Redesigning a nanobody against a DUF4325 protein

The target is a DUF4325 domain-containing protein from Enterobacteriaceae: MSNVTIDFNKLVGATTKKLFAGRANGQEAYNYFNLKQFNTDGKDLIYILMPESIVVSSSYFLGMLEKIIPDYSKPSDFFKVTILDGEQYKEGMLSEFDRAVKRGLRKNAPLF

The starting nanobody, numbered sequentially along its chain: QVQLVESGGGLVQPGGRLRLSCAASGFTSLGGLSQWYRQSPGTERELVAAINVHFGYTDYGDSVKGRFTISRDNAKTTVYLEMNSLKPEDTATYYCSARRRSQQYWGRGTQVTVSS

Predicted starting complex, target first:
Amino acid sequence: MSNVTIDFNKLVGATTKKLFAGRANGQEAYNYFNLKQFNTDGKDLIYILMPESIVVSSSYFLGMLEKIIPDYSKPSDFFKVTILDGEQYKEGMLSEFDRAVKRGLRKNAPLF
Amino acid sequence: QVQLVESGGGLVQPGGRLRLSCAASGFTSLGGLSQWYRQSPGTERELVAAINVHFGYTDYGDSVKGRFTISRDNAKTTVYLEMNSLKPEDTATYYCSARRRSQQYWGRGTQVTVSS
């Protein structure tokens, strides 16, 4: 049992302009944050910290979470264990994240 | 200093309604996840409802689904529990909880008693 923290500040270098895009780049973040340790059967939580200065695309979120999201049946199940731990977020970034979760859930659908 | 304060509890007849409020102070926002729990004497504390504040997704315990509604008002830093069709078995102390900064915060609770 362990909560996981996805702290984008650890990925931000000396520059303040950061674009996080690309599914493969998201998959690298999965490994960087050791998200394989997350246990969907337990009471573990995912905390996500994103500074206001970054932009994250839905493909990046999907690459990062695609091995976790399919363990859930619907968005509300995933979002009850996944917490954006900042004060405010841009509506566009929230939409990108929501889109990635919905895409990730569709991978549980039958073959097609 | 972070505080959660519940209000709105009381005595109601079966079939009645109540609206509980959870006001957060010491936060500048509601955070990511807000929850209502309840506990009757001699039982374990149980989750009643949860809301992911940023996305608005909700979840409910089976015993209250369809009767209770969790909501939030980000401008007032407040989470609500609208309780309808109350039953004697809903009698409990109701606790507000919030998860942020990788911690869980609790209110002191408000009593709800459903009795004729």

All structures and binding outcomes here are computational predictions, and none has been measured.

1. Problem: What do Asn52Ser and Thr58Val do to the nanobody's CDR2?

Solution: The modelled interface deteriorates sharply, so the starting sequence remains the working design. Asn52 hydrogen-bonds to the backbone of target Phe79 and Thr82, while Thr58 only grazes target Ser76. The mutant has no reliable placement. Serine may be too short to keep those bonds, though either swap could be responsible.

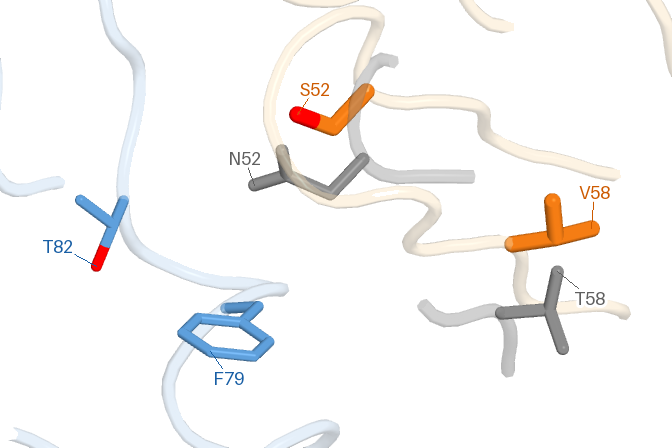
Asn52Ser and Thr58Val near target Phe79 and Thr82, with old side chains gray, new ones orange and target residues blue. Each close-up shows one of several predicted models, with close polar atoms joined by dashes; the discussion ignores those that don't recur across predictions.

2. Problem: How do Arg101Asn and Ser102Gly fare in CDR3?

Solution: Predicted affinity falls. Both original residues hydrogen-bond through their backbones to target Asp85. Arg101 also forms a salt bridge with target Glu87, and Ser102 rests against target Tyr47. The new binding position is uncertain, but neutral asparagine cannot replace that charge pairing, a plausible cost.

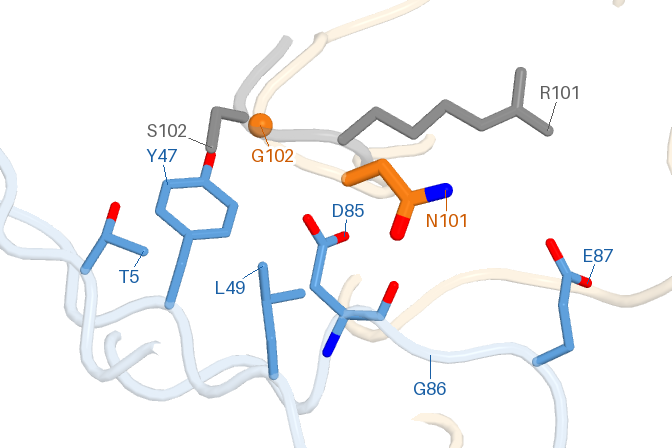
Arg101Asn and Ser102Gly, overlaid on the earlier pose, near target Tyr47, Asp85 and Glu87.

3. Problem: What happens with Gly32Pro alone, in CDR1?

Solution: The mutant comes out far behind in the prediction, with no settled pose. Gly32 only brushes Ile83 and Leu84 on a target strand. Proline adds bulk, restricts the backbone and removes its amide hydrogen, any of which might disturb a close approach.

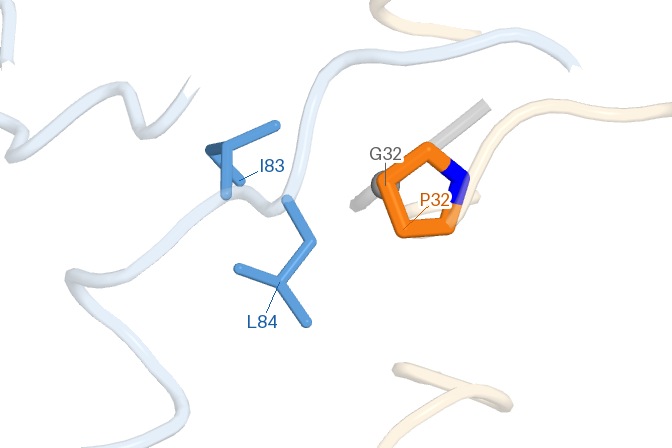
Gly32Pro beside target Ile83 and Leu84.

4. Problem: What follows from Phe55Gly in CDR2 with Arg99Gln in CDR3?

Solution: Computed binding goes down steeply. Phe55 nestles among target Phe79, Leu84, Leu94, Phe97 and Asp98, a mostly hydrophobic patch, while Arg99 lies against target Leu45 and Ile83. The mutant cannot be placed with confidence. Glycine would leave the patch unfilled, although Arg99Gln may contribute too.

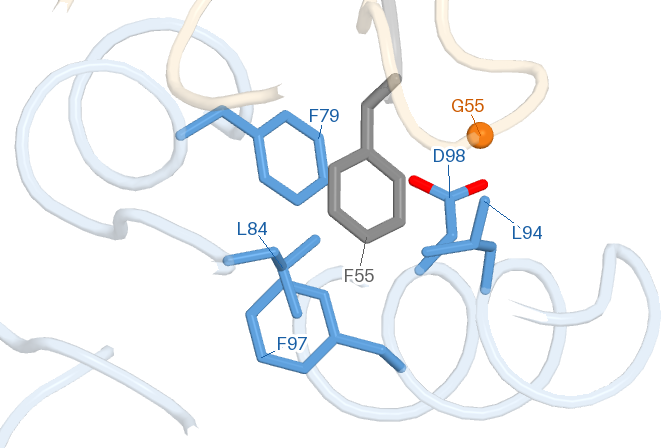
Phe55Gly among target Phe79, Leu84, Leu94, Phe97 and Asp98.

5. Problem: How does the calculation treat Gly32Phe with Arg101Leu?

Solution: It strongly disfavors the pair and finds no dependable pose. A ring at 32 may crowd target Ile83 and Leu84, which glycine just reaches. Leucine at 101 also gives up the charge that pairs with target Glu87.

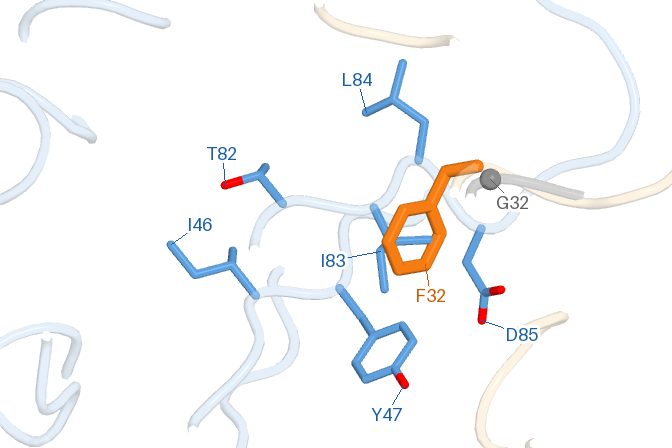
Gly32Phe, overlaid on the earlier pose, near target Ile83, Leu84 and Asp85.

6. Problem: Where do Phe55Val and Ser102Ala leave the design?

Solution: It comes out behind in the prediction, its pose unresolved. Valine is hydrophobic but short, and probably cannot span target Phe79, Leu94 and Phe97 as phenylalanine does. Alanine removes the hydroxyl of Ser102, next to target Tyr47, and the two effects cannot be separated.

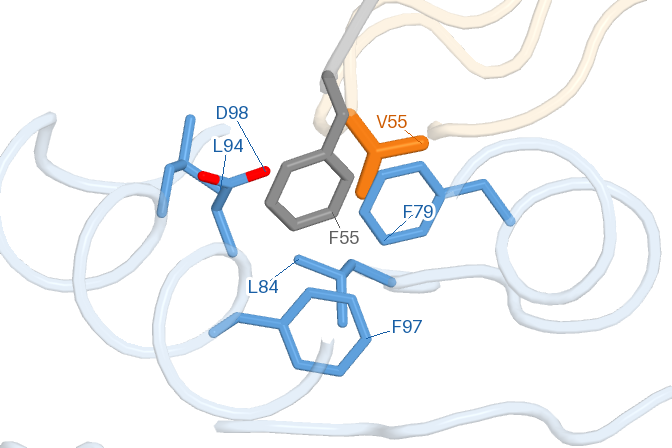
Phe55Val facing target Phe79, Leu84, Leu94, Phe97 and Asp98.

7. Problem: What about Ser29Arg in CDR1 with Tyr57Arg in CDR2?

Solution: Predicted affinity falls a long way. Ser29 makes a network of hydrogen bonds with target Glu87. Tyr57 covers target Pro75, Ser76 and Phe79 and hydrogen-bonds to target Asp98. Despite those nearby acids, the mutant finds no convincing pose, perhaps because long, charged side chains fit these close contacts poorly.

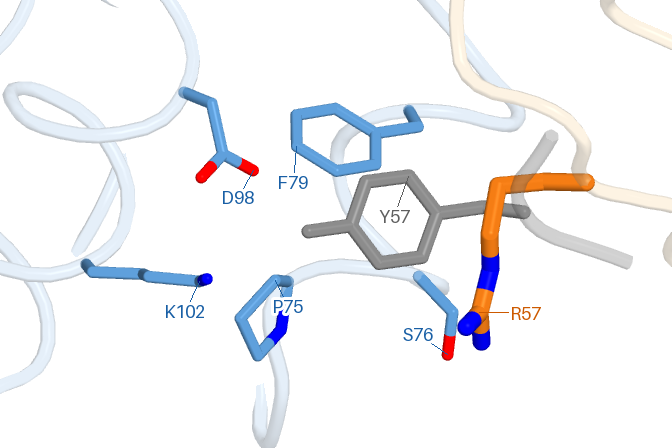
Tyr57Arg near target Pro75, Ser76, Phe79, Asp98 and Lys102.

8. Problem: How does the interface respond to Asn52Pro and Arg99Phe?

Solution: It deteriorates greatly in the model, leaving the nanobody's position in doubt. Proline cannot donate Asn52's hydrogen bonds to the target backbone. Phenylalanine might seem suited to Arg99's neighbors, target Leu45 and Ile83, but this pairing cannot show its own effect.

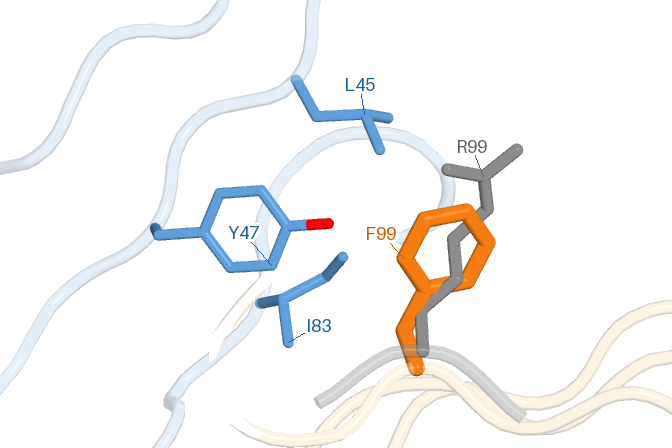
Arg99Phe, overlaid on the earlier pose, near target Leu45, Tyr47 and Ile83.

9. Problem: What is the effect of Arg100Tyr and Arg101Ile in CDR3?

Solution: Computed binding goes far down, and no trustworthy pose emerges. Both arginines form salt bridges with target Glu87, which neither replacement can do. All three mutants lacking Arg101 have lost ground, suggesting that this acidic loop prefers a positive partner, though each carries a second swap.

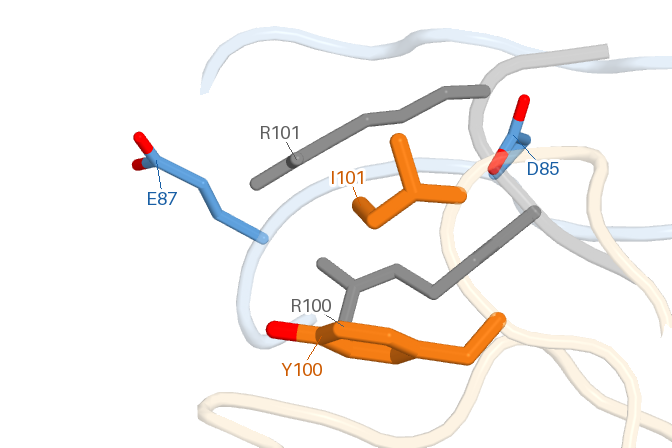
Arg100Tyr and Arg101Ile beside target Asp85 and Glu87.

10. Problem: What does Leu33Arg alone do in CDR1?

Solution: The modelled interface improves, and this mutant becomes the working design. Leucine touches only target Ile83. Arginine keeps that contact, reaches target Leu45 and hydrogen-bonds to the backbone of target Lys80, so its long stem and polar tip both appear useful. Elsewhere, nanobody Arg99 gains a salt bridge with target Asp85 and contact with Tyr47, and nanobody His54 bonds to the backbone of target Gly86. Some CDR2 contacts go, including Tyr57's hydrogen bond to target Asp98.

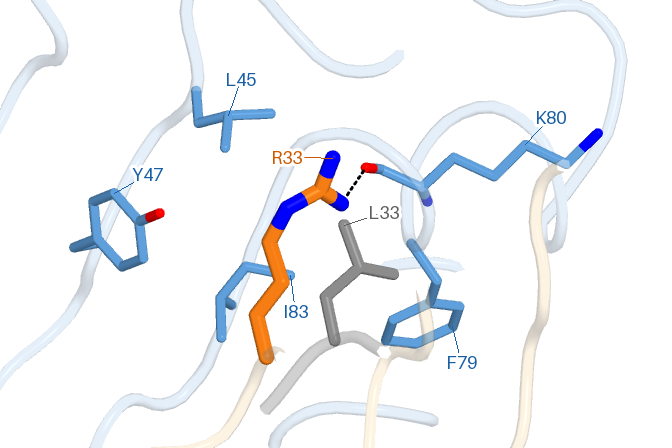
Leu33Arg with target Leu45, Tyr47, Phe79, Lys80 and Ile83.

11. Problem: How does the charge reversal Arg99Glu fare?

Solution: The calculation disfavors it. Glutamate still lies against target Tyr47 and adds a hydrogen bond to it, but the salt bridge with target Asp85 is gone. Nanobody Arg33 also loses its bond to the backbone of target Lys80, while nanobody Arg101 gains a backbone bond to target Asp85. Putting one acid near another probably outweighs the new bonds.

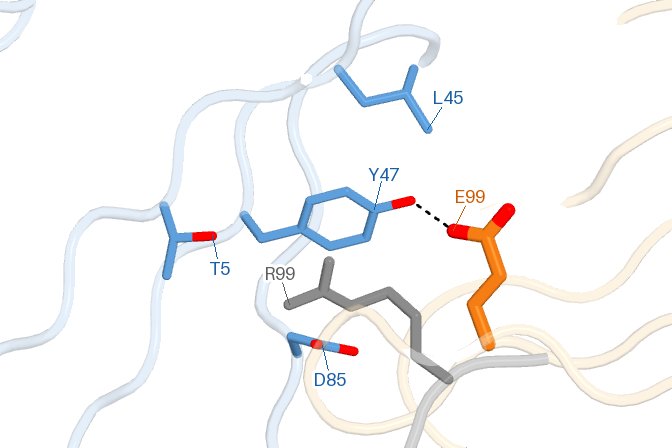
Arg99Glu near target Leu45, Tyr47 and Asp85.

12. Problem: What comes of Leu30Lys in CDR1 with Asn52Lys in CDR2?

Solution: The pair lands far behind in the prediction, without a credible pose. Leu30 has no lasting target contact, whereas Asn52 bonds to the backbone of target Phe79 and Thr82 and touches Ile83. Serine, proline and lysine at 52 have all accompanied large losses, hinting that asparagine's compact amide matters.

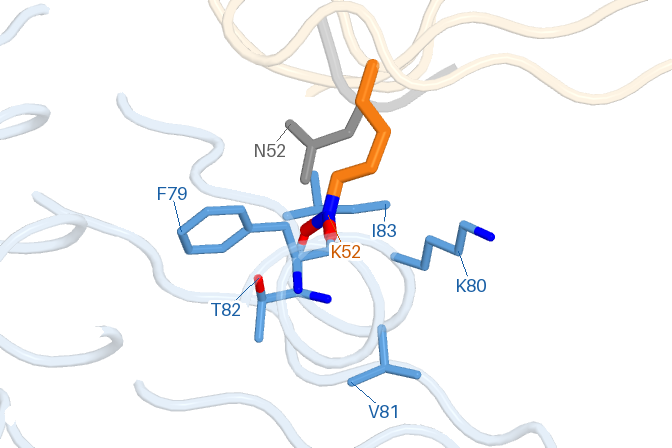
Asn52Lys beside target Phe79, Lys80, Thr82 and Ile83.

13. Problem: What happens when Tyr57Val is combined with Ser102Gly?

Solution: Predicted affinity rises greatly, and both swaps enter the working design. Tyr57 lies against target Ser76 and Phe79, while valine meets Phe79 and Lys80 on the same helix. Position 102 still skims target Leu49, and now Asp85 too. In CDR1, Gly32 gains a backbone-to-backbone bond with target Asp85, Leu30 a backbone bond to Glu87, and Arg33 contact with Tyr47. In CDR2, Asn52 and His54 lose bonds to target Thr82 and Leu84, and Asp59 its salt bridge with Lys80. Smaller side chains may let the nanobody reseat, but neither swap can take sole credit, and Ser102Gly was also part of the disfavored second mutant.

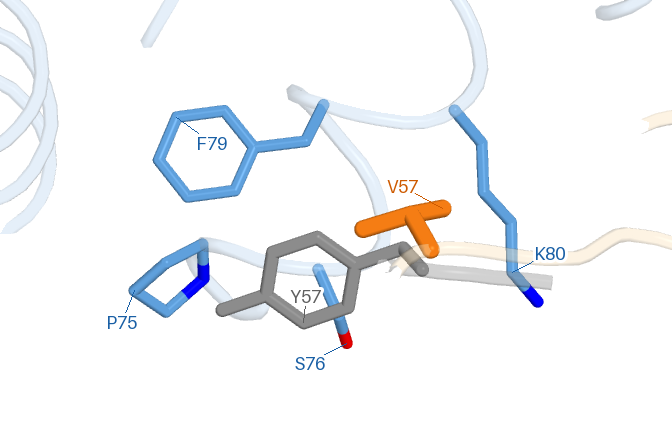
Tyr57Val with target Pro75, Ser76, Phe79 and Lys80.

14. Problem: How are Phe55Ala and Arg99Lys received?

Solution: The modelled interface deteriorates severely, and the pose becomes unreliable. Alanine would leave most of the patch around target Phe79, Leu94 and Phe97 bare. Lysine keeps a positive charge for target Asp85, though it lacks arginine's flat tip to lay against Tyr47. Either change could hurt.

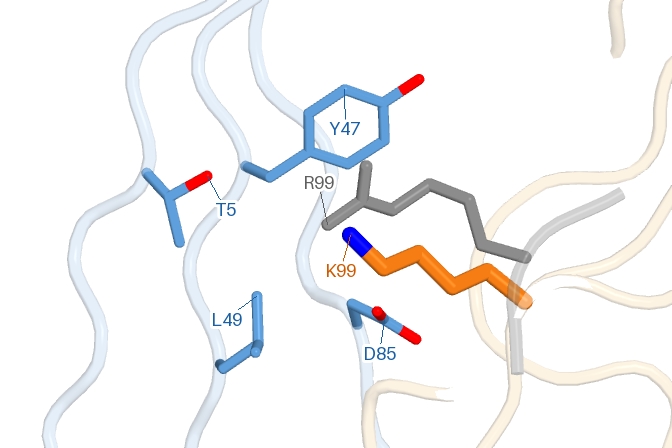
Arg99Lys near target Tyr47, Leu49 and Asp85.

15. Problem: What does Arg33Tyr do together with Arg99Glu?

Solution: Computed binding drops heavily, with no clear docking position. Arg33 spans target Leu45, Tyr47 and Ile83 and bonds to the backbone of Lys80, a reach that rigid tyrosine may not match. Arg99Glu, already disfavored alone, again removes the positive partner of target Asp85.

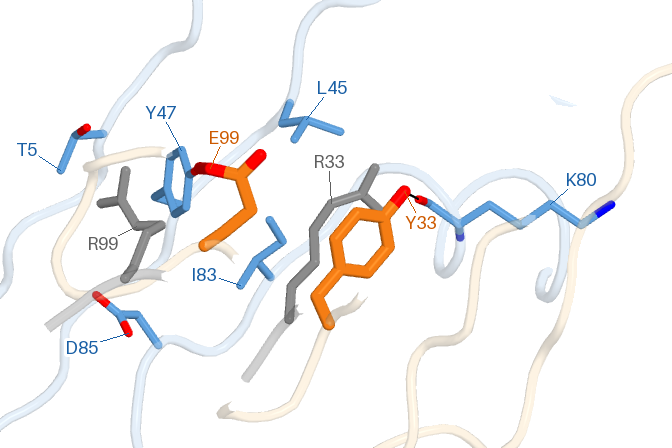
Arg33Tyr and Arg99Glu near target Leu45, Tyr47, Lys80, Ile83 and Asp85.

16. Problem: What is the result of Leu30Phe with Phe55Met?

Solution: The mutant comes out ahead in the prediction, and both swaps are kept. Phe30 only grazes target Gly86 and Glu87, without Leu30's backbone bond. Met55 holds on to target Phe79, Phe97 and Asp98 but leaves Leu84 and Leu94. Nanobody Asn52 regains its bond to target Thr82, and nanobody Val57 reaches Ser76. Methionine's length and flexibility may serve where glycine, alanine and valine seem too small, but the contacts do not clearly explain the gain or assign it to either swap.

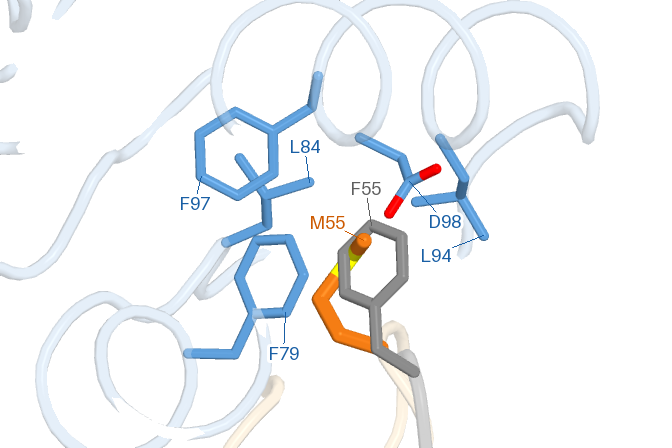
Phe55Met with target Phe79, Leu84, Leu94, Phe97 and Asp98.

This last mutant is the best overall, far ahead of the start in the prediction and with a confidently modelled interface. It carries Leu30Phe, Leu33Arg, Phe55Met, Tyr57Val and Ser102Gly: QVQLVESGGGLVQPGGRLRLSCAASGFTSFGGRSQWYRQSPGTERELVAAINVHMGVTDYGDSVKGRFTISRDNAKTTVYLEMNSLKPEDTATYYCSARRRGQQYWGRGTQVTVSS

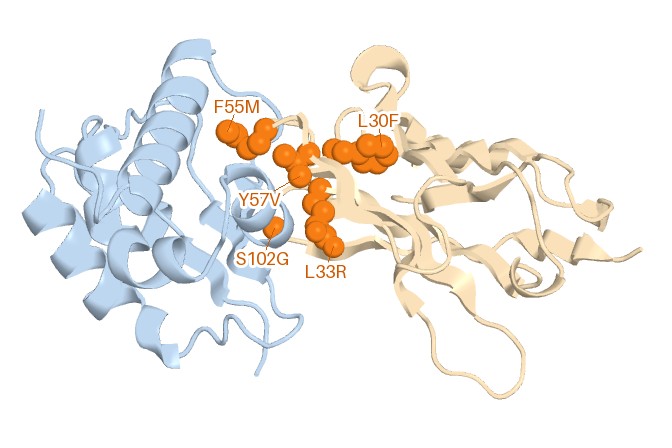
The whole final complex, with the target pale blue, the nanobody pale orange and side chains that differ from the start as orange spheres.

So what does this target want? Over its strands, the predictions favor arginine at nanobody position 33, lying across target Leu45, Tyr47 and Ile83 and bonding to the Lys80 backbone. At the target's acidic loop, they favor Arg99 opposite Asp85, Gly32 for a close backbone approach and Ser29 bonding to Glu87. Arg100 and Arg101 also seem worth keeping.

In CDR2, the favored design uses Asn52 to bond to the target backbone and His54 to cover target Leu84, Tyr89 and Leu94. It has a sizeable hydrophobic side chain at 55 for target Phe79 and Phe97, compact Val57 against the helix, and Asp59 paired with target Lys80.

The predictions argue most directly against proline at 32 and an acid at 99. From paired swaps, and so less certainly, they also discourage bulk at 32, small residues at 55, replacing Asn52 and stripping positive charge from CDR3.